Substitutions in a minibinder designed against an OmpA family protein

The starting design is a 79-residue minibinder that sits against a strand and a helix of its target, an OmpA family protein from an Actinomycetes bacterium, possibly represented here by a single domain. Nothing described was made or assayed, and all structures and binding effects are predictions.

Target sequence: MSSVLIKQIKRTVRFAPLSAQLDAESTQILASAAKLVPKLATQVKVRAVGYVQPSALHGNDISLSTKRAHVVVAALRDKGIEGTYSVSGRELAAQRGAEARRVDITISFTATG

Starting design: MRFRILFRFRVRLDGERRDILVYEIDGLVWALVRRGGSQSVSLVVPRRWRAWLRRSRPQPDEREAREFAREVIRLLRER

Predicted starting complex, target first:
Amino acid sequence: MSSVLIKQIKRTVRFAPLSAQLDAESTQILASAAKLVPKLATQVKVRAVGYVQPSALHGNDISLSTKRAHVVVAALRDKGIEGTYSVSGRELAAQRGAEARRVDITISFTATG
Amino acid sequence: MRFRILFRFRVRLDGERRDILVYEIDGLVWALVRRGGSQSVSLVVPRRWRAWLRRSRPQPDEREAREFAREVIRLLRER
């Protein structure tokens, strides 16, 4: 019986102020991460956690943190990563400015060793 | 990225009020749930619910909304 290995790939992509656009560096990071997922991997789960300085979710909009995470998820899907996706939005204190402009990504999957 | 809100509703489950926002991005339907004051979590709505979502526009009835909300919460616990 072959062993079953659970693997995780963790990456971070960053954004310009008030932006959810992926730049070339971020696109390369996502492309590199996607290449590490075997085509035959199973139980593929992608968790994207977006960050932004505090803002309220009101009315007909989603927060910038959630939008950033969705842009990342869309990019990973475009690169062929099939699986279960979840998106989280979080807020950081103002003094953490540059760190507030990011998405943290975890890709988990099962592979035979 | 094409974003569209499909509907939102508030339901009471197990004594708690839950706000659910259902939206579509690039052909995928998502359900967003608040998970505390500053956090939210979204997951892809399973394909088996898509026909129901279409029939429920502009708003699902209360019983159907509760059933959908329970499923979303269950899926969040499983991930």

The binder's Ser40 and Ser42 form backbone hydrogen bonds with Gly89 and Val87 of the target strand, and Ser40 also bonds to target Thr66. Binder residues Met1, Tyr23, Ile25 and Trp30 gather around His70 on the target helix, with Tyr23 hydrogen-bonded to it. Further out, the binder's Phe3, Leu28 and Gln39 rest against the target's Ile62, Arg77 and Arg90, respectively. Its terminal Arg79 bonds to target Ser86 and lies near the like charge of target Arg47. Each mutant is built on, and compared with, the best design so far, called the working design.

Carrying L32W, the complex is predicted to be less stable than the starting design's. Leu32, on the binder's third strand, only grazes target Ile62 and Thr66. With tryptophan there, the binder cannot be placed reliably on the target. The larger ring may not fit, so light contact need not imply spare room. Leu32 stays.

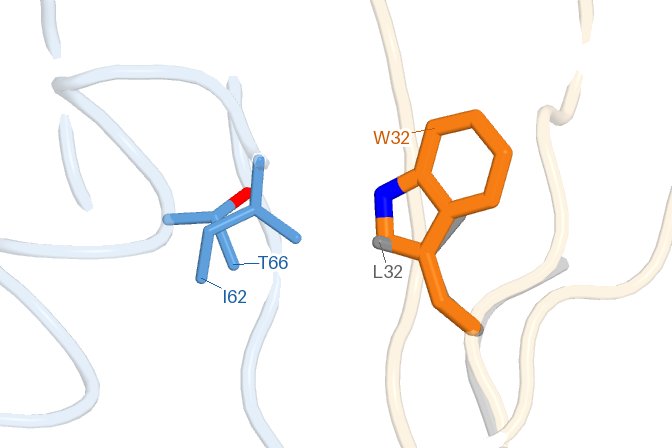
L32W beside target Ile62 and Thr66, with the old side chain in gray, the new one in orange and target residues in blue. In every panel, a dashed line is a polar contact in that particular model; only those that persist from model to model count as bonds in the text.

The S38R variant is predicted to bind the target better. The binder's loop residue Ser38 skims target Gly89, Arg90 and Glu91, whereas arginine lies against Glu91 and Ala93 and makes a backbone hydrogen bond with Glu91. No salt bridge appears, so the gain probably reflects added contact and a better-seated loop. Although the binder's Arg79 loses its bond to target Ser86, S38R enters the working design.

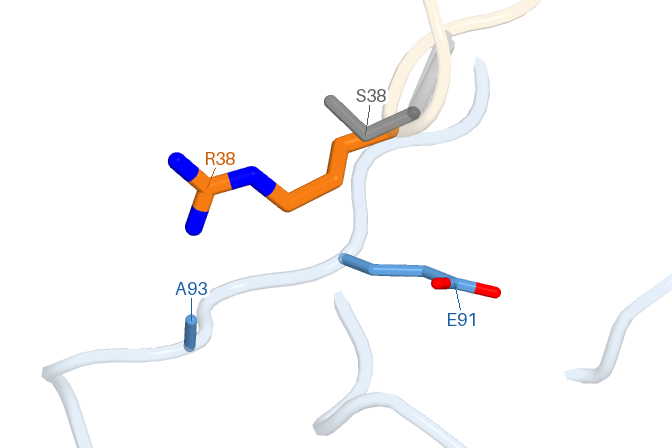
S38R with target Glu91 and Ala93.

With S40Y, the binder is expected to bind far less avidly. Ser40, in the same binder loop, bonds to target Thr66 and, through its backbone, to Gly89. The tyrosine mutant has no dependable modelled position, suggesting that a large aromatic ring cannot be housed where the loop runs so close to the target. It is discarded.

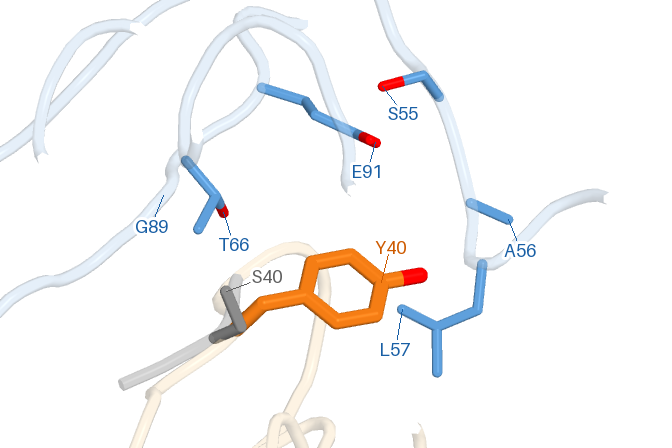
S40Y with nearby target residues, including Leu57, Thr66 and Gly89.

In the calculations, R79Q leaves binding about unchanged. The binder's terminal arginine now only brushes target Arg47 and Ser86, and glutamine is similarly loose beside Tyr85 and Ser86. Binder Ser42 also loses some contact with target Val87. Removing a positive charge near Arg47 is apparently not enough to help, and the substitution is not kept.

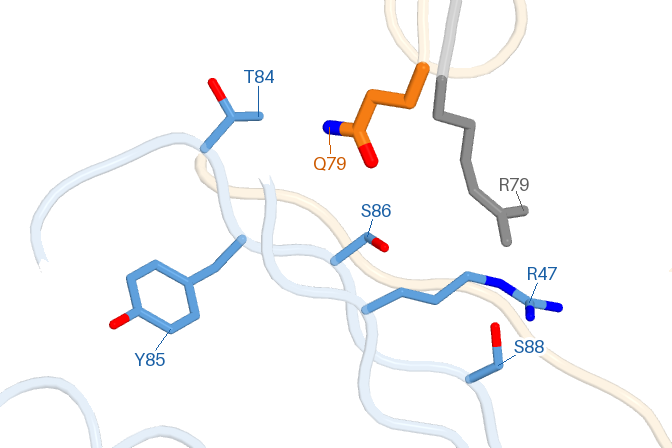
R79Q near target Arg47, Tyr85 and Ser86.

Carrying L43I and R79M, the complex appears more stable in the model than that of the working design. On the binder's fourth strand, position 43 goes from faint contact with target Tyr85 to faint contact with Thr84 through Ser86. Met79 settles against those three residues, where arginine had little purchase. The binder's Glu78 gains a hydrogen bond involving backbone with target Lys45, while Ser42 loses some contact with target Val87. A flexible nonpolar side chain plausibly suits this strand surface, but the two effects are not separated here. Both substitutions are carried forward.

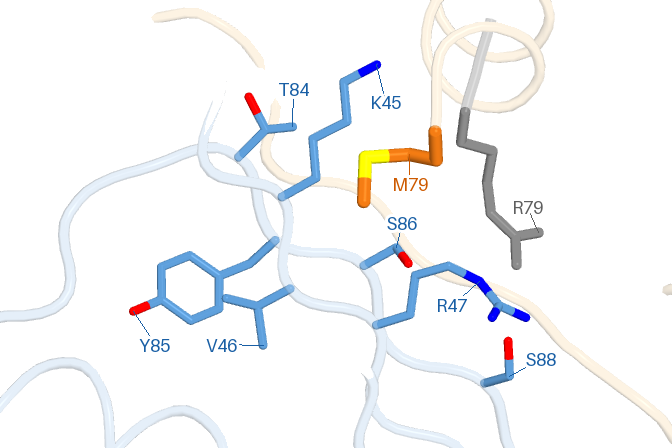
R79M beside target Lys45, Arg47 and Thr84 through Ser86.

The D26F variant is predicted to bind about as well as the working design. Asp26, in a binder loop, scarcely reaches target Ala74, while phenylalanine covers Lys67, His70 and Val71. The binder gains contacts at Leu28 and Ile43 and a backbone bond from Val44 to target Tyr85. However, its Met1 gives up target His70 and Val71, and its Trp30 gives up Tyr85. The gains and losses may cancel, and Asp26 is retained.

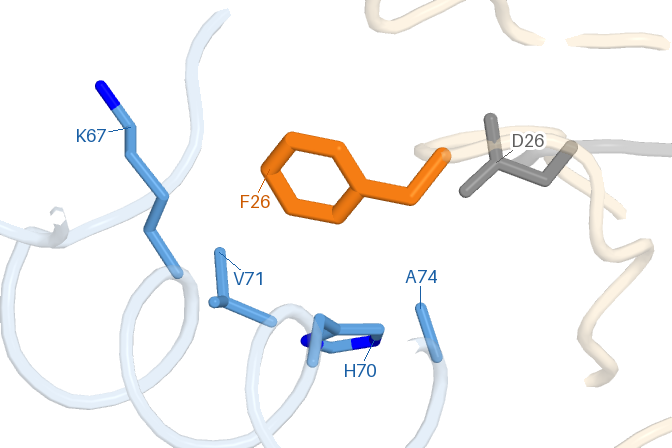
D26F with target Lys67, His70, Val71 and Ala74.

With S42H, the model has the binder binding far less avidly. Ser42 lies on the binder's fourth strand, paired with target Val87. Histidine keeps that backbone bond and adds contact with target Leu57 and Val87, and binder residues 43 and 44 draw closer to the target strand. Yet the backbone bonds from binder Arg38 and Ser40 to target Glu91 and Gly89 both disappear. The bulkier side chain may lever this loop away, and the mutant is set aside.

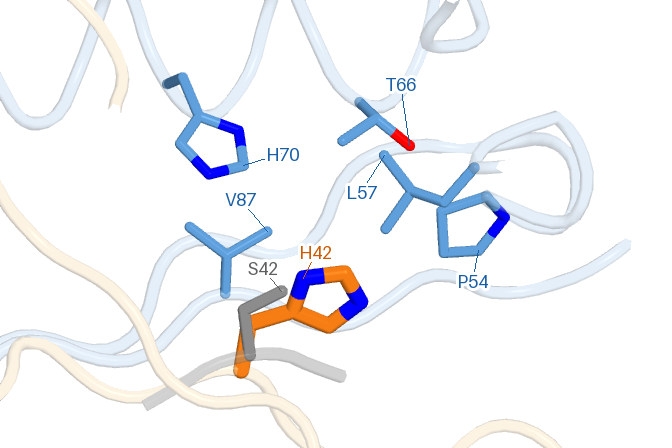
S42H among target Leu57, Thr66, His70 and Val87.

S42P is computed to weaken binding greatly, and the mutant finds no reliable placement. Proline lacks an amide hydrogen and constrains the backbone, so it probably disrupts the strand pairing that serine makes with target Val87. Ser42 remains.

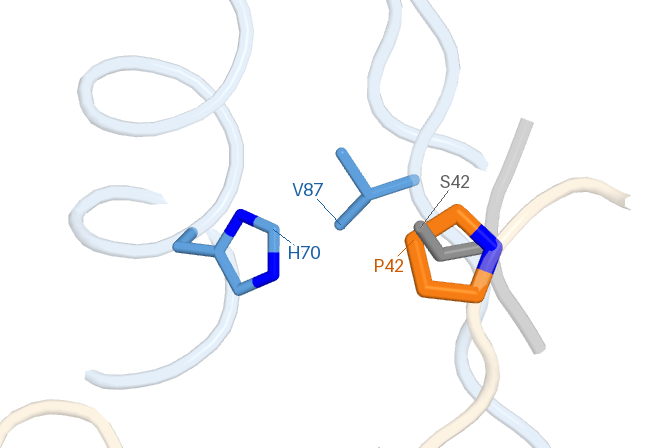
S42P with target His70 and Val87.

Carrying R8N and Q39H, the complex is predicted to be less stable. Arg8, on the binder's first strand, just reaches target Asn60, and asparagine makes no lasting contact. At binder loop position 39, histidine rests against target Arg90 as glutamine did. These small differences do not explain the decline, and neither substitution is kept.

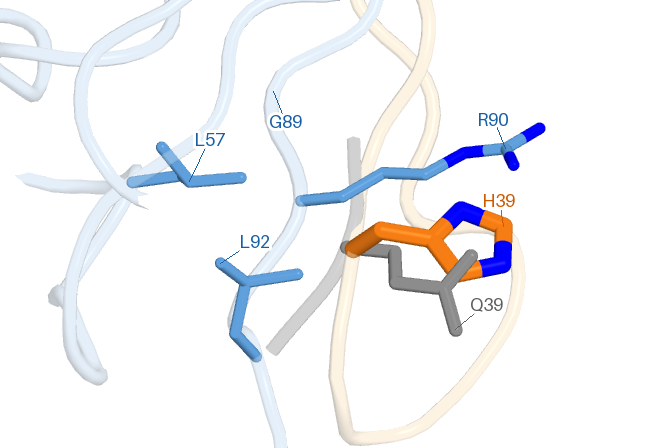
Q39H near target Leu57, Gly89, Arg90 and Leu92.

The variant with R8V and G37W is predicted to bind worse. Binder position 8 trades a glancing contact with target Asn60 for one with Gly59, and loop position 37 makes no persistent contact as either glycine or tryptophan. The bond between binder Glu78 and target Lys45 is lost. Both pairs that remove Arg8 fare worse, but neither isolates it, and losing a flexible glycine could also matter. The working design is unchanged.

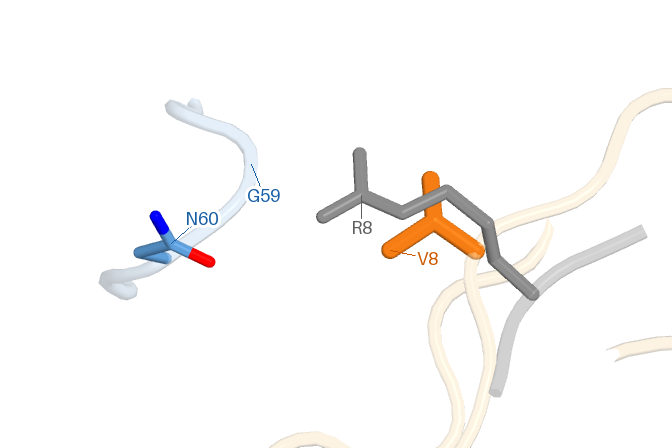
R8V near target Gly59 and Asn60.

With V44L, the binder is expected to bind more avidly. Val44, on the binder's fourth strand, hardly meets target Tyr85. Leucine lies against both Tyr85 and Arg77 and forms a backbone hydrogen bond with Tyr85, while binder Ile43 gains contact with target Thr84. The longer nonpolar side chain seems to bridge the target's strand and helix. Binder Met1 loses target His70 and Val71, and Arg38 loses its backbone bond to target Glu91, but V44L joins the working design.

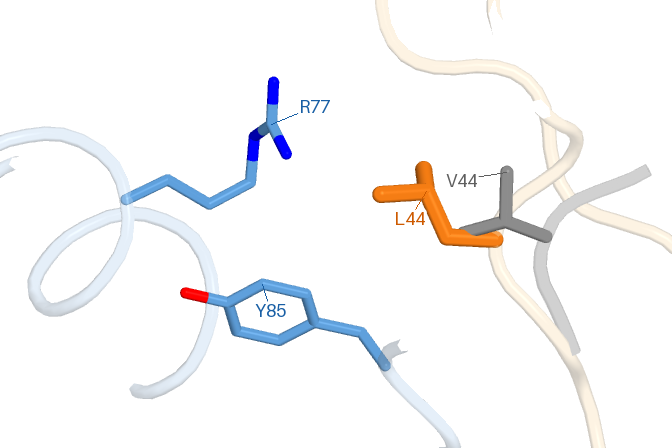
V44L with target Arg77 and Tyr85.

F3L and S42E together are predicted to weaken binding greatly. On the binder's first strand, Leu3 keeps phenylalanine's contact with target Ile62 and adds Asn60. Glu42 keeps the backbone bond to target Val87, leans against that residue and hydrogen-bonds to His70. These added contacts do not account for the loss. Crowding or partial burial of a charge at position 42 is plausible, although F3L may share the cost. Both are discarded.

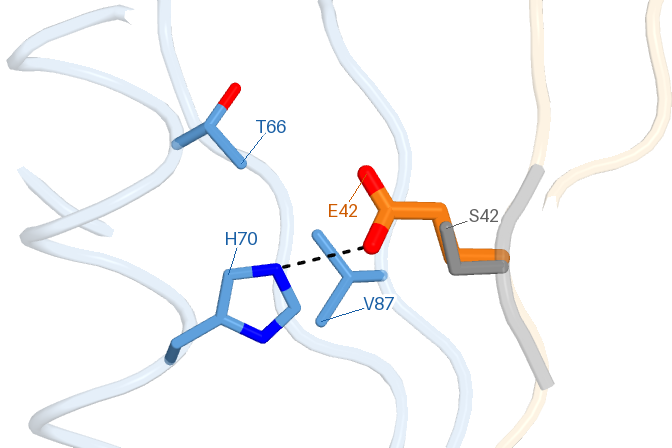
S42E with target Thr66, His70 and Val87.

Carrying Y23K and L28Y, the modelled complex appears less stable. Tyr23, on the binder's second strand, lies against target His70 and hydrogen-bonds to it, whereas lysine hardly engages it. On the third strand, Tyr28 meets target Arg77 much as leucine did. Loss of the His70 interaction is the likelier cause, though it is not tested alone. Neither substitution is retained.

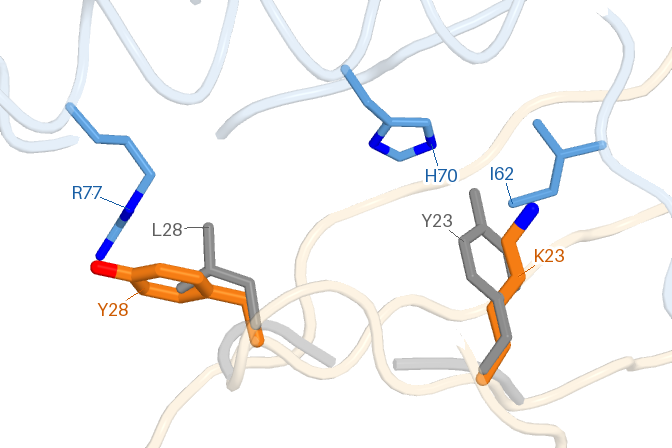
Y23K and L28Y with target Ile62, His70 and Arg77.

The D26F variant, now built on the design containing Leu44, is again predicted to bind about as well. Asp26 has no stable target contact in this background, while phenylalanine reaches target His70 and Val71. Binder Leu28 and Leu75 also gain contact with target Ala74 and Thr84, respectively. The contacts do not explain why this brings no benefit, and Asp26 stays.

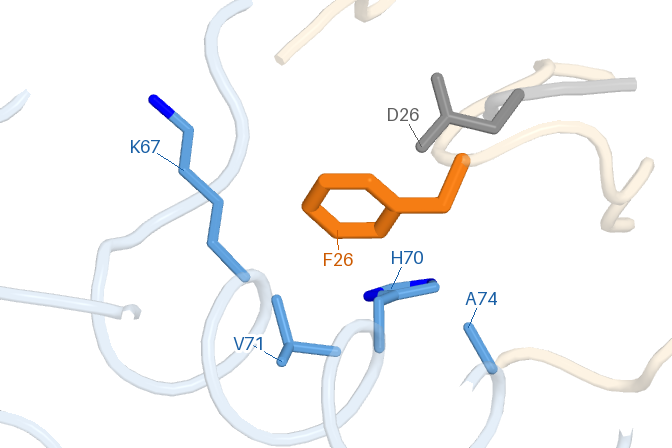
D26F beside target Lys67, His70, Val71 and Ala74.

With L28D and S40P, the binder is predicted to bind more avidly. The binder's Asp28 replaces leucine's nonpolar contact with target Arg77 with a salt bridge. Its Ser40 by now only skirts target Val87 through Gly89, and proline lightly meets Pro54 through Ala56, Ser88 and Gly89. Binder Met1 regains target His70 and Val71. Charge pairing may help, and proline, much smaller than the tyrosine tried here, may stiffen the loop without crowding it. Their contributions cannot be separated, and both are carried forward.

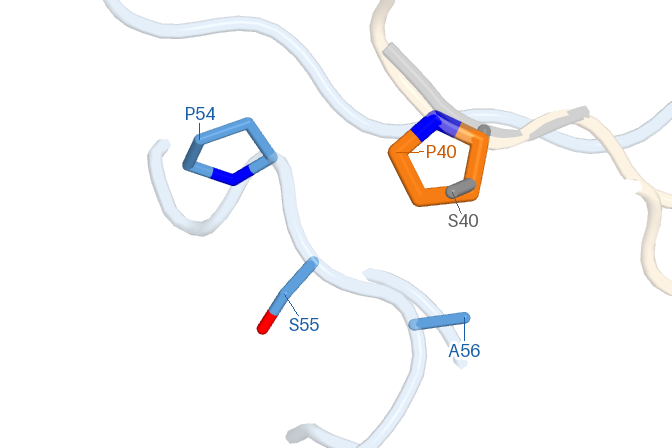
S40P near target Pro54, Ser55 and Ala56.

In the calculations, M79Q weakens binding. The binder's Met79 spans target Lys45, Arg47, Thr84 and Ser86. Glutamine hydrogen-bonds to Thr84 and Ser86 but no longer reaches Lys45 or Arg47, and binder Val41 loses contact with target Ser88. Broad nonpolar coverage seems worth more here than hydrogen bonds that compete with water, which also fits glutamine's earlier failure to improve on arginine. Met79 is retained.

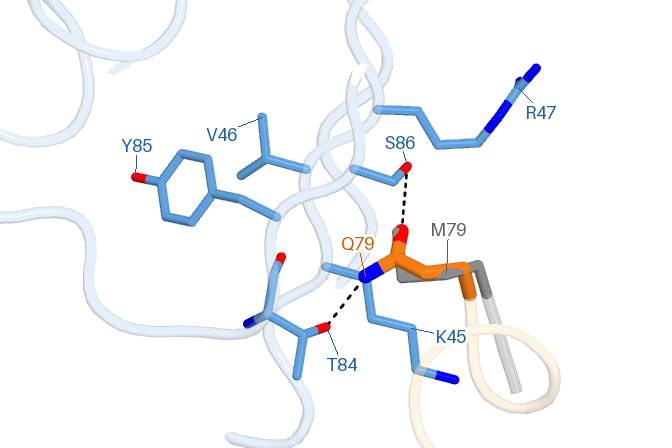
M79Q with target Lys45, Arg47, Thr84 and Ser86.

The best design overall carries L28D, S38R, S40P, L43I, V44L and R79M. It is predicted to bind far better than the starting design, and its interface is modelled with confidence.

Final design: MRFRILFRFRVRLDGERRDILVYEIDGDVWALVRRGGRQPVSILVPRRWRAWLRRSRPQPDEREAREFAREVIRLLREM

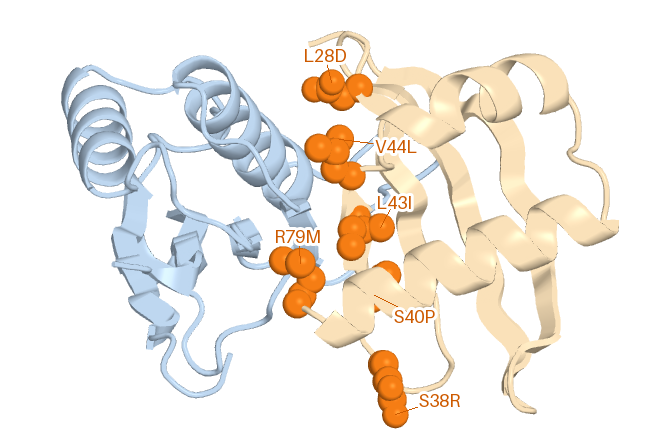
The whole final complex, with the target in pale blue, the binder in pale orange and side chains that differ from the start as orange spheres.

For this target, the predictions favor a binder that pairs with the exposed strand while covering the neighboring helix. Binder positions 42 and 44 carry the backbone pairing with target Val87 and Tyr85, and do best with a small serine at 42 and leucine at 44. At the binder's end, methionine at 79 is preferred to glutamine against the target's two strands. Around target His70, the favored design keeps Met1, Ile25, Trp30 and the hydrogen-bonding Tyr23. Arginine is favored over serine at binder position 38, near target Glu91, while an acidic residue at 28 facing target Arg77 and proline at 40 are supported only as a pair.

The predictions argue against large aromatic residues at binder positions 32 and 40, and against histidine, proline and probably glutamate at 42. More tentatively, they discourage replacing the binder's Tyr23 or Arg8. Extra contact alone, as with phenylalanine at 26, brings no predicted gain.